Scientist: A lone tryptophan marks this site, on a loop beside helices rich in lysine and arginine. The target is a cyanobacterial MITD1 C-terminal phospholipase D-like domain-containing protein, possibly just one domain of it, and the design is a 65-residue minibinder.

Target: MLTEYALMPDIFDSSGYSSPEVCSIRMEYIKDVVLQEGLVRDLRNGEWRRYLAAKKDEDCWPSRSRELFKKLVKQNRLRPVPSVSDKPPSDAISWCHEAVASHAKDPLNGIITTQSVAAEFASTNIVSPIDKIYSATWWQDRSPSVRLHRKTDDYLRHLKLVFAQANSIMFIDPYIDPVKHNYREFYKLLVACRRELPPEIEIHLCHLDGIKPSQYKEDFERELSKTIQEAGLTVKVFIWNKFHDRYLISNVIGIKLSNGFDISKNSDEMTTWGRLGRDDRDDIQREFDPASQPNQRPYQFTVS

Starting binder: MLEFEEDGFYLNGRYFTLEDFLNDDSPAGKELDDRLDLMELIEVQDEFDRRARSLFARLWRRFRR

Computed backbone of the complex, before any changes:
């Protein structure tokens, strides 16, 4: 669902294009794609962003290049990864070598350059010039939806980048219940959010007929409290009167789930996940924010 | 010159909140966007990522536009 690209520094500089206007058009396009569905790998543990910020004074950046860079920083799109090579990159070609080496250790969806840099990497399918991005198979294979098995491993594979990068994660599924057999592996999704600076985590569910909200609190504390504490997490739980849809909502991507976060014993059972548009993601975030719902007060508690 | 406070910062003596930094649509946010150099932008983001998880909530509000 969430994709990850490496952007080479040359794509921001209008001198690598036929005109500044072409550079601006390409930067606007990349911005629109990445801010909906992607991350940018911040190579060498953050050296990439600092190199670009310093390099812009020597380069010819149109305003659209500055805007792309600013949005990547402000919208939490830059994922730092460790350096691979010992020598600091000093130009777009050496940065592309770092990106390719980084891809070998932790696969990217693609590496985007200008034509002149891409020519030096013609043998590598993962590297593509921005002017011919539609010819890259990895760009053509992009889809707003995925088909996956109703198994925890499939969920984790598709949520890996979300759990690594998001600052806020909302699990929205009316039937989440830690004592139900089909939700017995849900704790594994919570554990996967473990990291040095973990996200804010919310669980949104509906109370079922005949079950008091206080019973859910007891069940969550009994079944999940040790797991949550050992993972270093704080989890807020919200119990609403009624809703039907299933979502994963984060600051980097929103996902609609056809069947929710439970698993099936039938190993062949499939489900469909779809990426939400940014406006719809924001609407859903507001719908499940108690501060935005003055006429409905969910029962809420914290497990830490 | 950046000088950091708990919930905001001074840029060359002018105070801006973290919401001003995250919300480009406000008059203060637009002024800040014009004034911040890209290195200063990185410095502001890095400082508040180190200090406070509540910055996550402010970043989230950016997407409601």
């Amino acid at each position: 669902m969430l994709t990850e690209y490496a952007l080479m520094p040359d794509i921001f500089d209008s001198s690598g294009y036929s005109s500044p206007e072409v550079c601006s058009i390409r930067m606007e396009y990349i911005k629109d794609v990445v801010l909906q569905e992607g991350l940018v790998r911040d190579l060498r543990n953050g050296e990439w962003r600092r190199y670009l910020a310093a390099k812009k004074d020597e380069d010819c950046w149109p305003s659209r290049s500055r805007e792309l860079f600013k949005k990547l920083v402000k919208q939490n799109r830059l994922r730092p990864v460790p350096s691979v090579s010992d020598k600091p990159p000093s130009d777009a070609i050496s940065w592309c070598h770092e990106a390719v080496a980084s891809h070998a250790k932790d696969p990217l969806n693609g590496i985007i350059t200008t034509q002149s840099v891409a020519a030096e990497f013609a043998s590598t399918n993962i590297v593509s010039p921005i002017d011919k991005i539609y010819s890259a198979t990895w760009w053509q294979d992009r889809s707003p939806s995925v088909r996956l098995h109703r198994k925890t491993d499939d969920y984790l594979r598709h949520l890996k980048l979300v759990f690594a990068q998001a600052n806020s994660i909302m699990f929205i599924d009316p039937y989440i219940d830690p004592v139900k057999h089909n939700y017995r592996e849900f704790y594994k999704l919570l554990v996967a959010c473990r990291r040095e600076l973990p996200p804010e985590i919310e669980i949104h569910l509906c109370h079922l007929d005949g079950i008091k909200p206080s019973q859910y609190k007891e069940d969550f504390e009994r079944e999940l409290s040790k797991t949550i504490q050992e993972a270093g997490l704080t989890v807020k739980v919200f119990i609403w009167n009624k809703f039907h849809d299933r979502y994963l909502i984060s600051n980097v991507i929103g996902i609609k789930l056809s069947n929710g976060f439970d698993i099936s014993k039938n190993s062949d059972e499939m489900t469909t996940w779809g990426r939400l548009g940014r406006d719809d993601r924001d609407d859903i975030q507001r719908e499940f924010d108690p501060a935005s719902q003055p006429n409905q007060r969910p029962y809420q508690f914290t497990v830490s | 010159m950046l000088e950091f406070e708990e919930d905001g910062f001074y840029l060359n003596g002018r105070y801006f909140t973290l919401e001003d930094f995250l919300n480009d649509d406000s008059p203060a946010g637009k002024e800040l966007d014009d004034r911040l150099d890209l290195m200063e932008l990185i410095e502001v983001q890095d400082e508040f990522d180190r200090r406070a998880r509540s910055l996550f909530a402010r970043l989230w509000r950016r997407f409601r536009r």

Colleague: That tryptophan is the target's Trp61. All the structures and outcomes here are computed, and none is measured. Each mutant is built on and compared with the reference, the best design so far.

Scientist: Take the binder's aspartate 24 to glutamate, leucine 38 to phenylalanine and alanine 57 to valine. Asp24 forms salt bridges with target Lys71 and Lys74, Leu38 lies against Ala53, Lys56, Trp61, Phe69 and Lys70, and Ala57 has no steady partner. Are these edits likely to hurt the interaction?

Colleague: No, they are predicted to help, and this mutant becomes the reference. Glu24 keeps the salt bridges, Phe38 also reaches target Arg66, and Val57 meets Asn167, Ser168 and Glu200. The larger side chains may fill space better, though no edit can be credited alone.

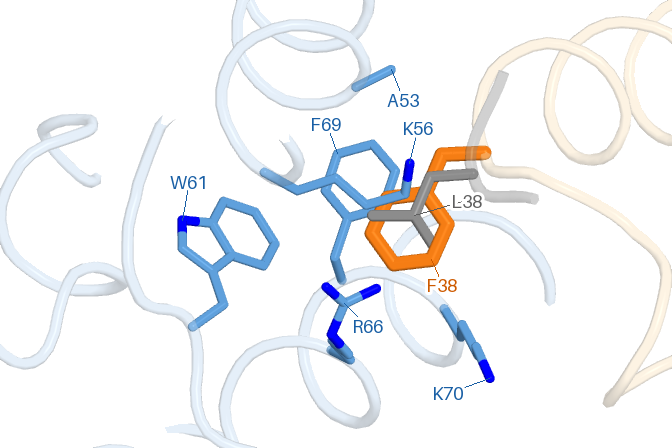
Leucine 38 to phenylalanine beside target Trp61, Arg66 and Phe69, with the old side chain gray, the new one orange and target residues blue. Here and below, any dashes link polar atoms that lie close in one sampled model; the text follows the consensus of the predictions, so the two can differ.

Scientist: Binder Asp49 hydrogen-bonds to target Asn167, which Phe56 only grazes. Do aspartate 49 to asparagine and phenylalanine 56 to tyrosine bring stronger binding?

Colleague: No, predicted binding roughly matches the reference, which stays. Asn49 adds a hydrogen bond to target Asn76, and Tyr56 one to the Lys74 backbone. Such bonds may merely replace bonds to water.

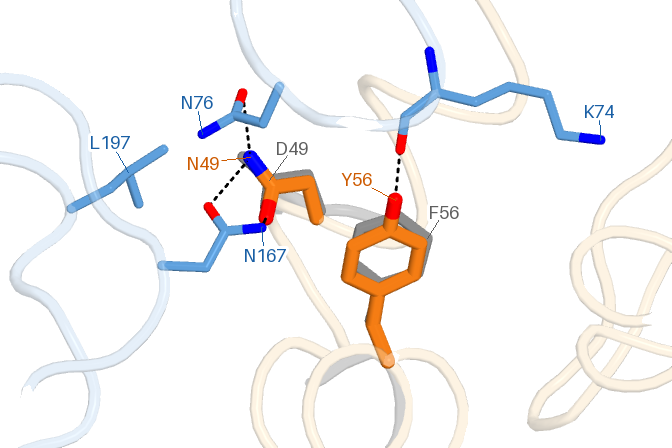
Aspartate 49 to asparagine and phenylalanine 56 to tyrosine, with target Lys74, Asn76 and Asn167.

Scientist: Binder Phe21 rests on target Lys74 and makes a backbone hydrogen bond with it, Glu24 pairs with Lys71 and Lys74, and Ser54 hydrogen-bonds to Glu200. Will the target be bound less tightly after phenylalanine 21 to tyrosine, glutamate 24 to asparagine and serine 54 to threonine?

Colleague: No, about equally tightly in the model, so none is kept. Tyr21 behaves like phenylalanine, Asn24 trades the salt bridges for a hydrogen bond to Lys74, and Thr54 adds contact with Glu200. Either the salt bridges matter little or the changes offset each other.

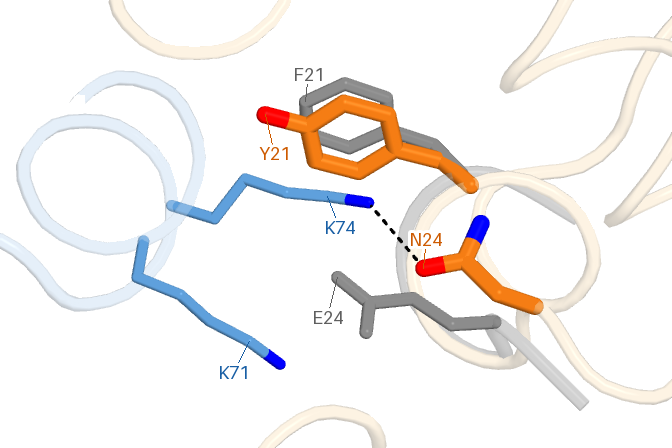
Glutamate 24 to asparagine and phenylalanine 21 to tyrosine, with target Lys71 and Lys74.

Scientist: Binder Arg53 touches target Asn167 and Glu200 and hydrogen-bonds to the Pro198 backbone, but sits near the positive Arg195. What does arginine 53 to phenylalanine do to affinity?

Colleague: It reduces predicted affinity and is dropped. Phe53 retains only the Glu200 contact. A ring cannot donate that hydrogen bond, and the lost contacts apparently outweigh any relief from charge repulsion.

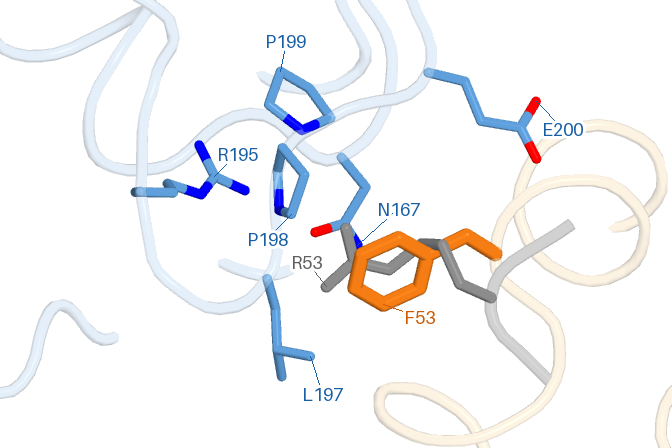
Arginine 53 to phenylalanine, with target Asn167, Arg195, Pro198 and Glu200.

Scientist: Binder Ile42 sits against target Arg49 and Phe69. Does the isoleucine 42 to glutamine mutant lose or gain affinity?

Colleague: It loses a great deal of predicted affinity, so Ile42 stays. Gln42 keeps both neighbours, reaches Val73 and even hydrogen-bonds to Arg49. The likely cost is burying a polar amide against the hydrophobic Phe69 and Val73.

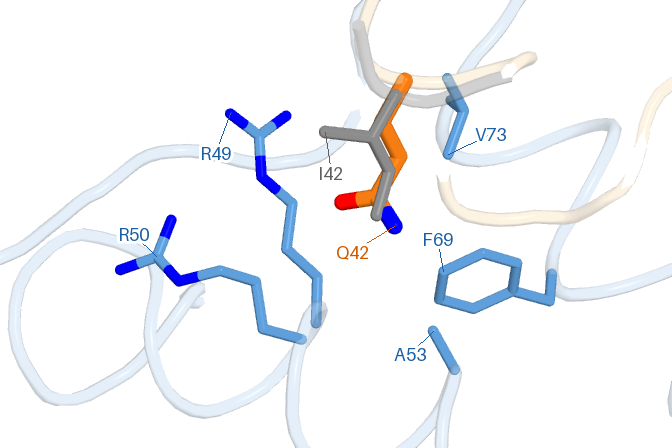
Isoleucine 42 to glutamine, with target Arg49, Phe69 and Val73.

Scientist: Binder Arg50 just brushes target Leu197. Is arginine 50 to lysine likely to hurt?

Colleague: No, the predicted interaction stays about the same, and the reference stands. Lys50 settles against Leu197, and binder Arg64 gains a salt bridge to target Asp282. Both side chains at 50 are long and positive, which may make them interchangeable.

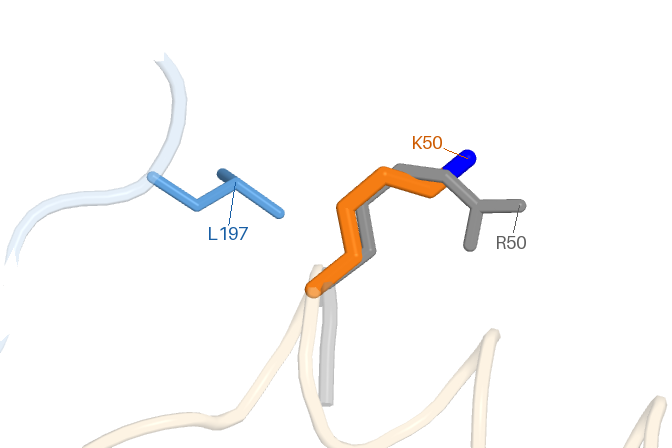
Arginine 50 to lysine, with target Leu197.

Scientist: Binder Leu41 nestles among target Lys70, Val73 and Lys74, while Arg65 has a backbone hydrogen bond with Arg278. Do leucine 41 to tyrosine and arginine 65 to lysine strengthen binding?

Colleague: No, predicted binding weakens sharply, and both are discarded. Each new residue keeps the old partners, but binder Phe21 no longer rests on Lys74. Tyrosine may be too bulky here, though the pair leaves that unproven.

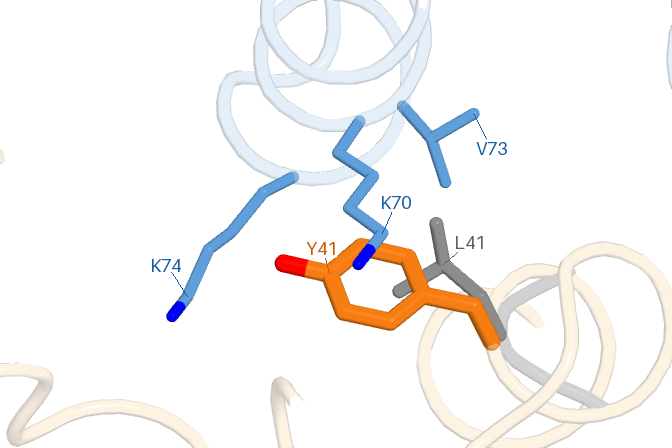
Leucine 41 to tyrosine, with target Lys70, Val73 and Lys74.

Scientist: Consider glutamate 24 to methionine, leucine 41 to phenylalanine and arginine 61 to serine. Glu24 and Leu41 engage the target's lysines as before. Binder Arg61 hydrogen-bonds to target Ser168, pairs with Glu202 and touches Gln285. Will the hold be looser?

Colleague: Yes, much looser by prediction, so nothing carries forward. The model finds no reliable placement for the binder, leaving no contacts to interpret. A ring at 41 again accompanies a large loss, but removing the charged side chains could also contribute.

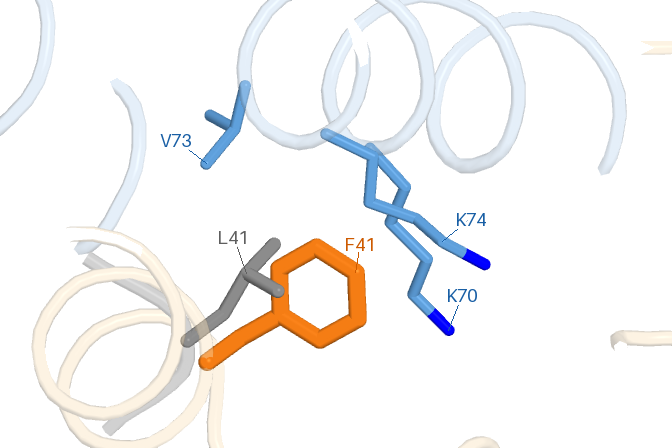
Leucine 41 to phenylalanine, with target Lys70, Val73 and Lys74.

Scientist: What do glutamate 24 to aspartate and phenylalanine 38 to aspartate do to affinity? Glu24 pairs with the lysines, and Phe38 occupies the pocket by target Trp61 and Phe69.

Colleague: They greatly reduce predicted affinity and are dropped. The binding arrangement is too uncertain to describe. Asp24 was present in the starting design, so suspicion falls on putting a charge among the pocket's aromatic rings.

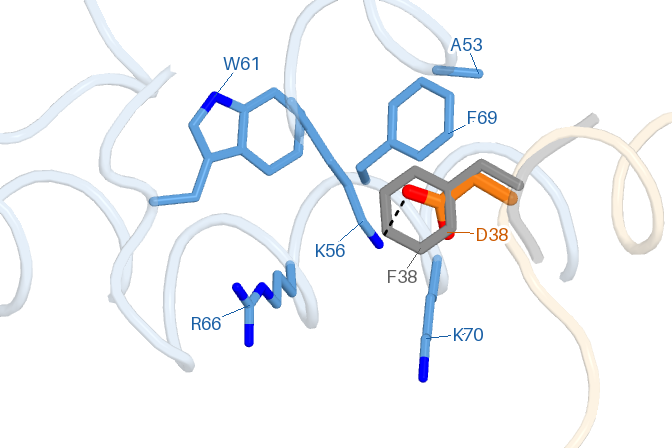
Phenylalanine 38 to aspartate, with target Lys56, Trp61 and Phe69.

Scientist: With phenylalanine 38 to methionine and isoleucine 42 to valine, both old residues touch target Phe69, with Phe38 spanning the pocket and Ile42 meeting Arg49. Does this mutant lose or gain?

Colleague: It loses predicted affinity, so the reference holds. Met38 keeps Ala53, Trp61 and Phe69 but lets go of Lys56, Arg66 and Lys70, while Val42 retains its partners. Both are hydrophobic, so the problem may be less complete filling.

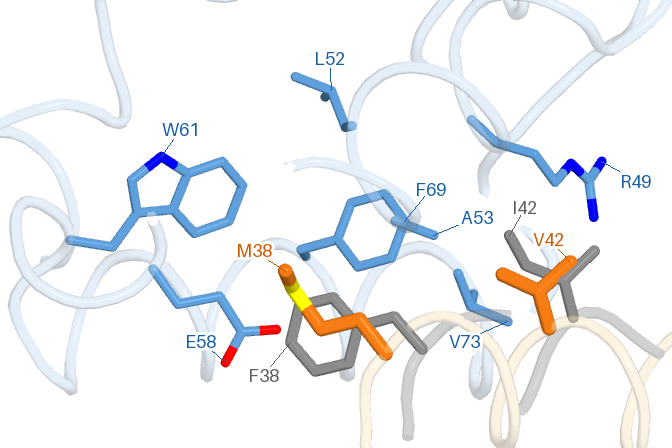
Phenylalanine 38 to methionine and isoleucine 42 to valine, with target Arg49, Ala53, Trp61 and Phe69.

Scientist: Binder Met39 lies on target Arg50 and Ala53, and Ser54 hydrogen-bonds to Glu200. Are methionine 39 to threonine and serine 54 to proline likely to hurt?

Colleague: No, they should help according to the model, and both enter the reference. Thr39 hardly reaches Ala53, Pro54 rests against Glu200, and binder Arg53 gains a hydrogen bond to the target's Leu197 backbone. The contacts don't clearly explain the gain. Proline might steady the start of its helix, but neither edit is isolated.

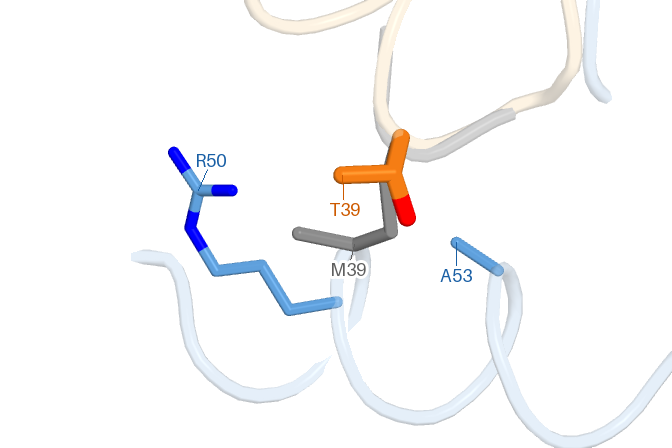
Methionine 39 to threonine, with target Arg50 and Ala53.

Scientist: Binder Phe38 still fills the pocket, and Asp49 bonds to target Asn167. Does phenylalanine 38 to aspartate, with aspartate 49 to glutamine, give stronger binding than this new reference?

Colleague: No, predicted binding is far weaker, and neither is kept. Gln49 bonds to target Asn76 and Asn167. Asp38 forms a salt bridge with Lys56 but loses Trp61, Arg66 and Lys70. Asparagine at 49 made similar bonds in a neutral mutant, so the missing ring is the likelier cause.

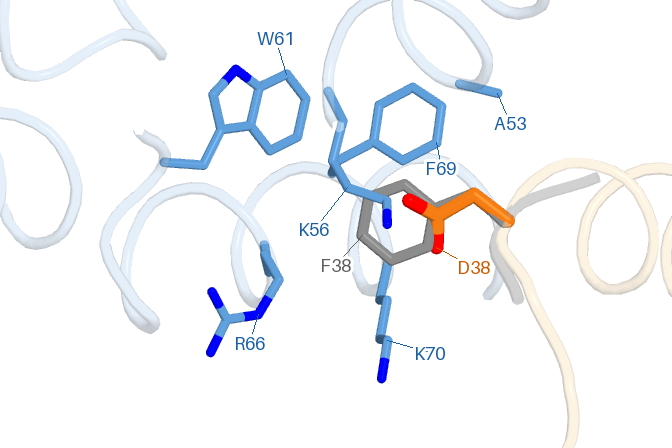
Phenylalanine 38 to aspartate, with target Lys56, Trp61, Arg66 and Lys70.

Scientist: Will the target be bound less tightly after phenylalanine 38 to valine alone, replacing the ring that lies against its Trp61 and Phe69?

Colleague: Yes, far less tightly in the prediction, so Phe38 remains. Val38 touches target Ala53, Lys56 and Phe69 but falls short of Trp61, Arg66 and Lys70. This single edit suggests that the pocket needs size as well as hydrophobicity.

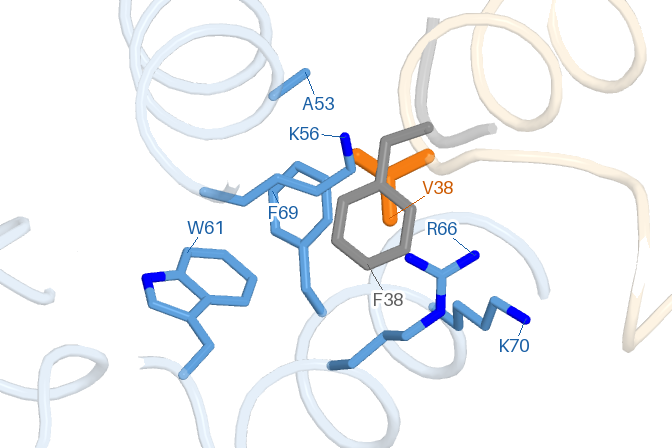
Phenylalanine 38 to valine, with target Ala53, Trp61 and Phe69.

Scientist: Binder Gln45 lies on target Val73 and Lys74 and hydrogen-bonds to the Val73 backbone, while Trp60 touches Asn251. What do glutamine 45 to valine and tryptophan 60 to tyrosine do to affinity?

Colleague: They leave predicted affinity about level and aren't adopted. Val45 keeps the packing without the hydrogen bond, and Tyr60 shifts to target Gln75. Both positions seem tolerant, unless the effects cancel.

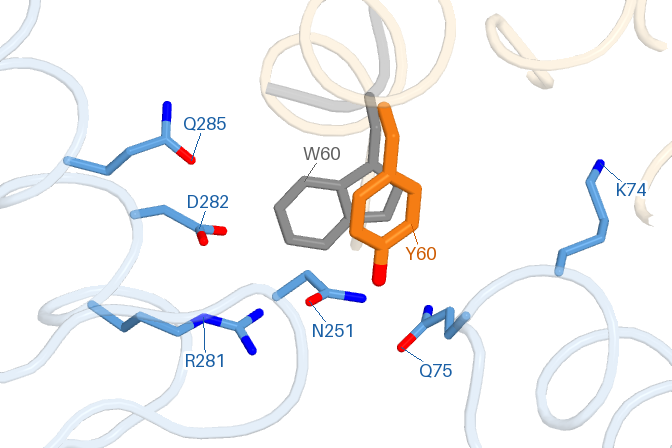
Tryptophan 60 to tyrosine, with target Gln75 and Asn251.

Scientist: Binder Phe21 rests on target Lys74, Glu24 pairs with Lys71 and Lys74, and Asp46 pairs with Arg49. Does a mutant with phenylalanine 21 to leucine, glutamate 24 to glutamine and aspartate 46 to arginine lose or gain?

Colleague: It loses predicted affinity and is set aside. Leu21 scarcely meets Lys74, Gln24 only hydrogen-bonds to Lys71, and Arg46 faces the target's positive Arg50. An earlier mutant tolerated a neutral residue at 24, so charge reversal or the lost ring may matter more.

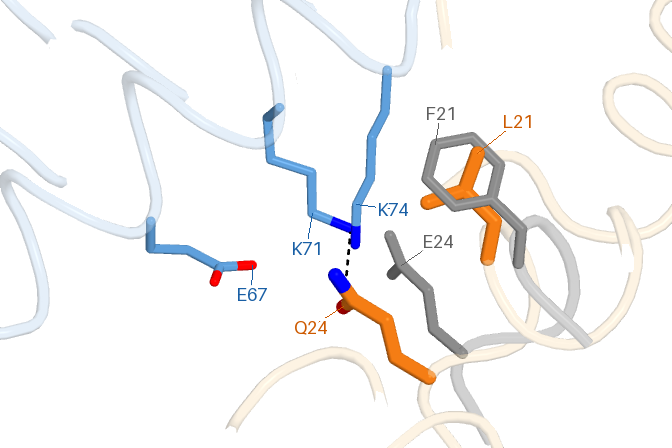
Glutamate 24 to glutamine and phenylalanine 21 to leucine, with target Lys71 and Lys74.

Scientist: Binder Arg61 still engages target Ser168, Glu202 and Gln285. Is arginine 61 to tryptophan likely to hurt?

Colleague: No, it is predicted to help, and it joins the reference. The binder's new Trp61 gives up the Glu202 salt bridge but still hydrogen-bonds to Ser168, and lies against target Ser168, Ile249, Ser250, Asn251, Arg281 and Gln285. Its broad ring probably buries enough surface to outweigh the lost charge pair.

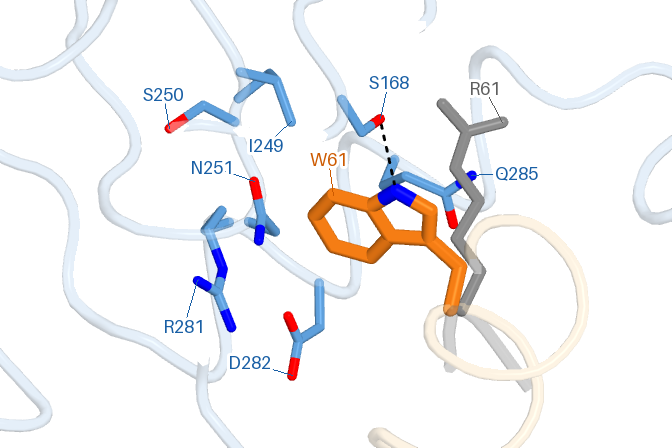
Arginine 61 to tryptophan, with target Ser168, Ile249, Asn251, Arg281 and Gln285.

Scientist: Which design comes out best overall?

Colleague: That last mutant, with a confidently modelled interface and far better predicted binding than the start. It carries Glu24, Phe38, Thr39, Pro54, Val57 and Trp61.

Final binder: MLEFEEDGFYLNGRYFTLEDFLNEDSPAGKELDDRLDFTELIEVQDEFDRRARPLFVRLWWRFRR

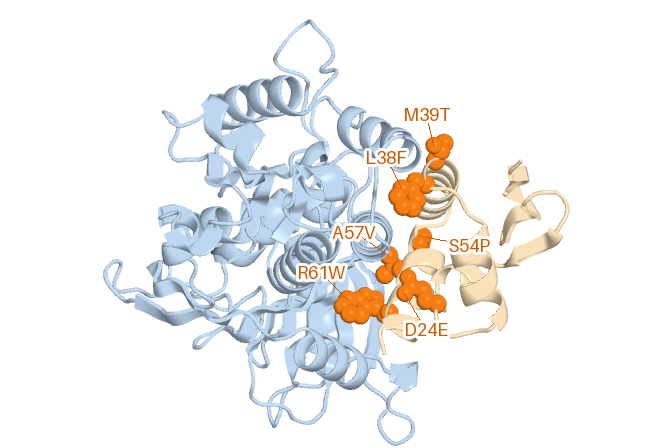
The final complex, with the target pale blue, the binder pale orange and side chains that differ from the start as orange spheres.

Scientist: So what does this target want from a binder?

Colleague: The predictions favor hydrophobic packing in two areas. In one, binder Phe38 fills the pocket by target Trp61 and Phe69, supported by the aliphatic Leu41 and Ile42. In the other, binder Trp61 covers the surface around target Ile249 and Gln285, with Arg53 hydrogen-bonding to the target backbone nearby.

With less certainty, because these edits came in groups, they favor Thr39, Pro54 and Val57, a ring at 21, and acids at 24 and 46 facing the target's positive residues. Binder positions 45, 49, 50, 56 and 60 appear more forgiving.

They argue against small or charged residues at 38, a polar amide at 42, phenylalanine at 53, and probably rings at 41 or a positive charge at 46. An added hydrogen bond or salt bridge does not appear to make up for poor packing.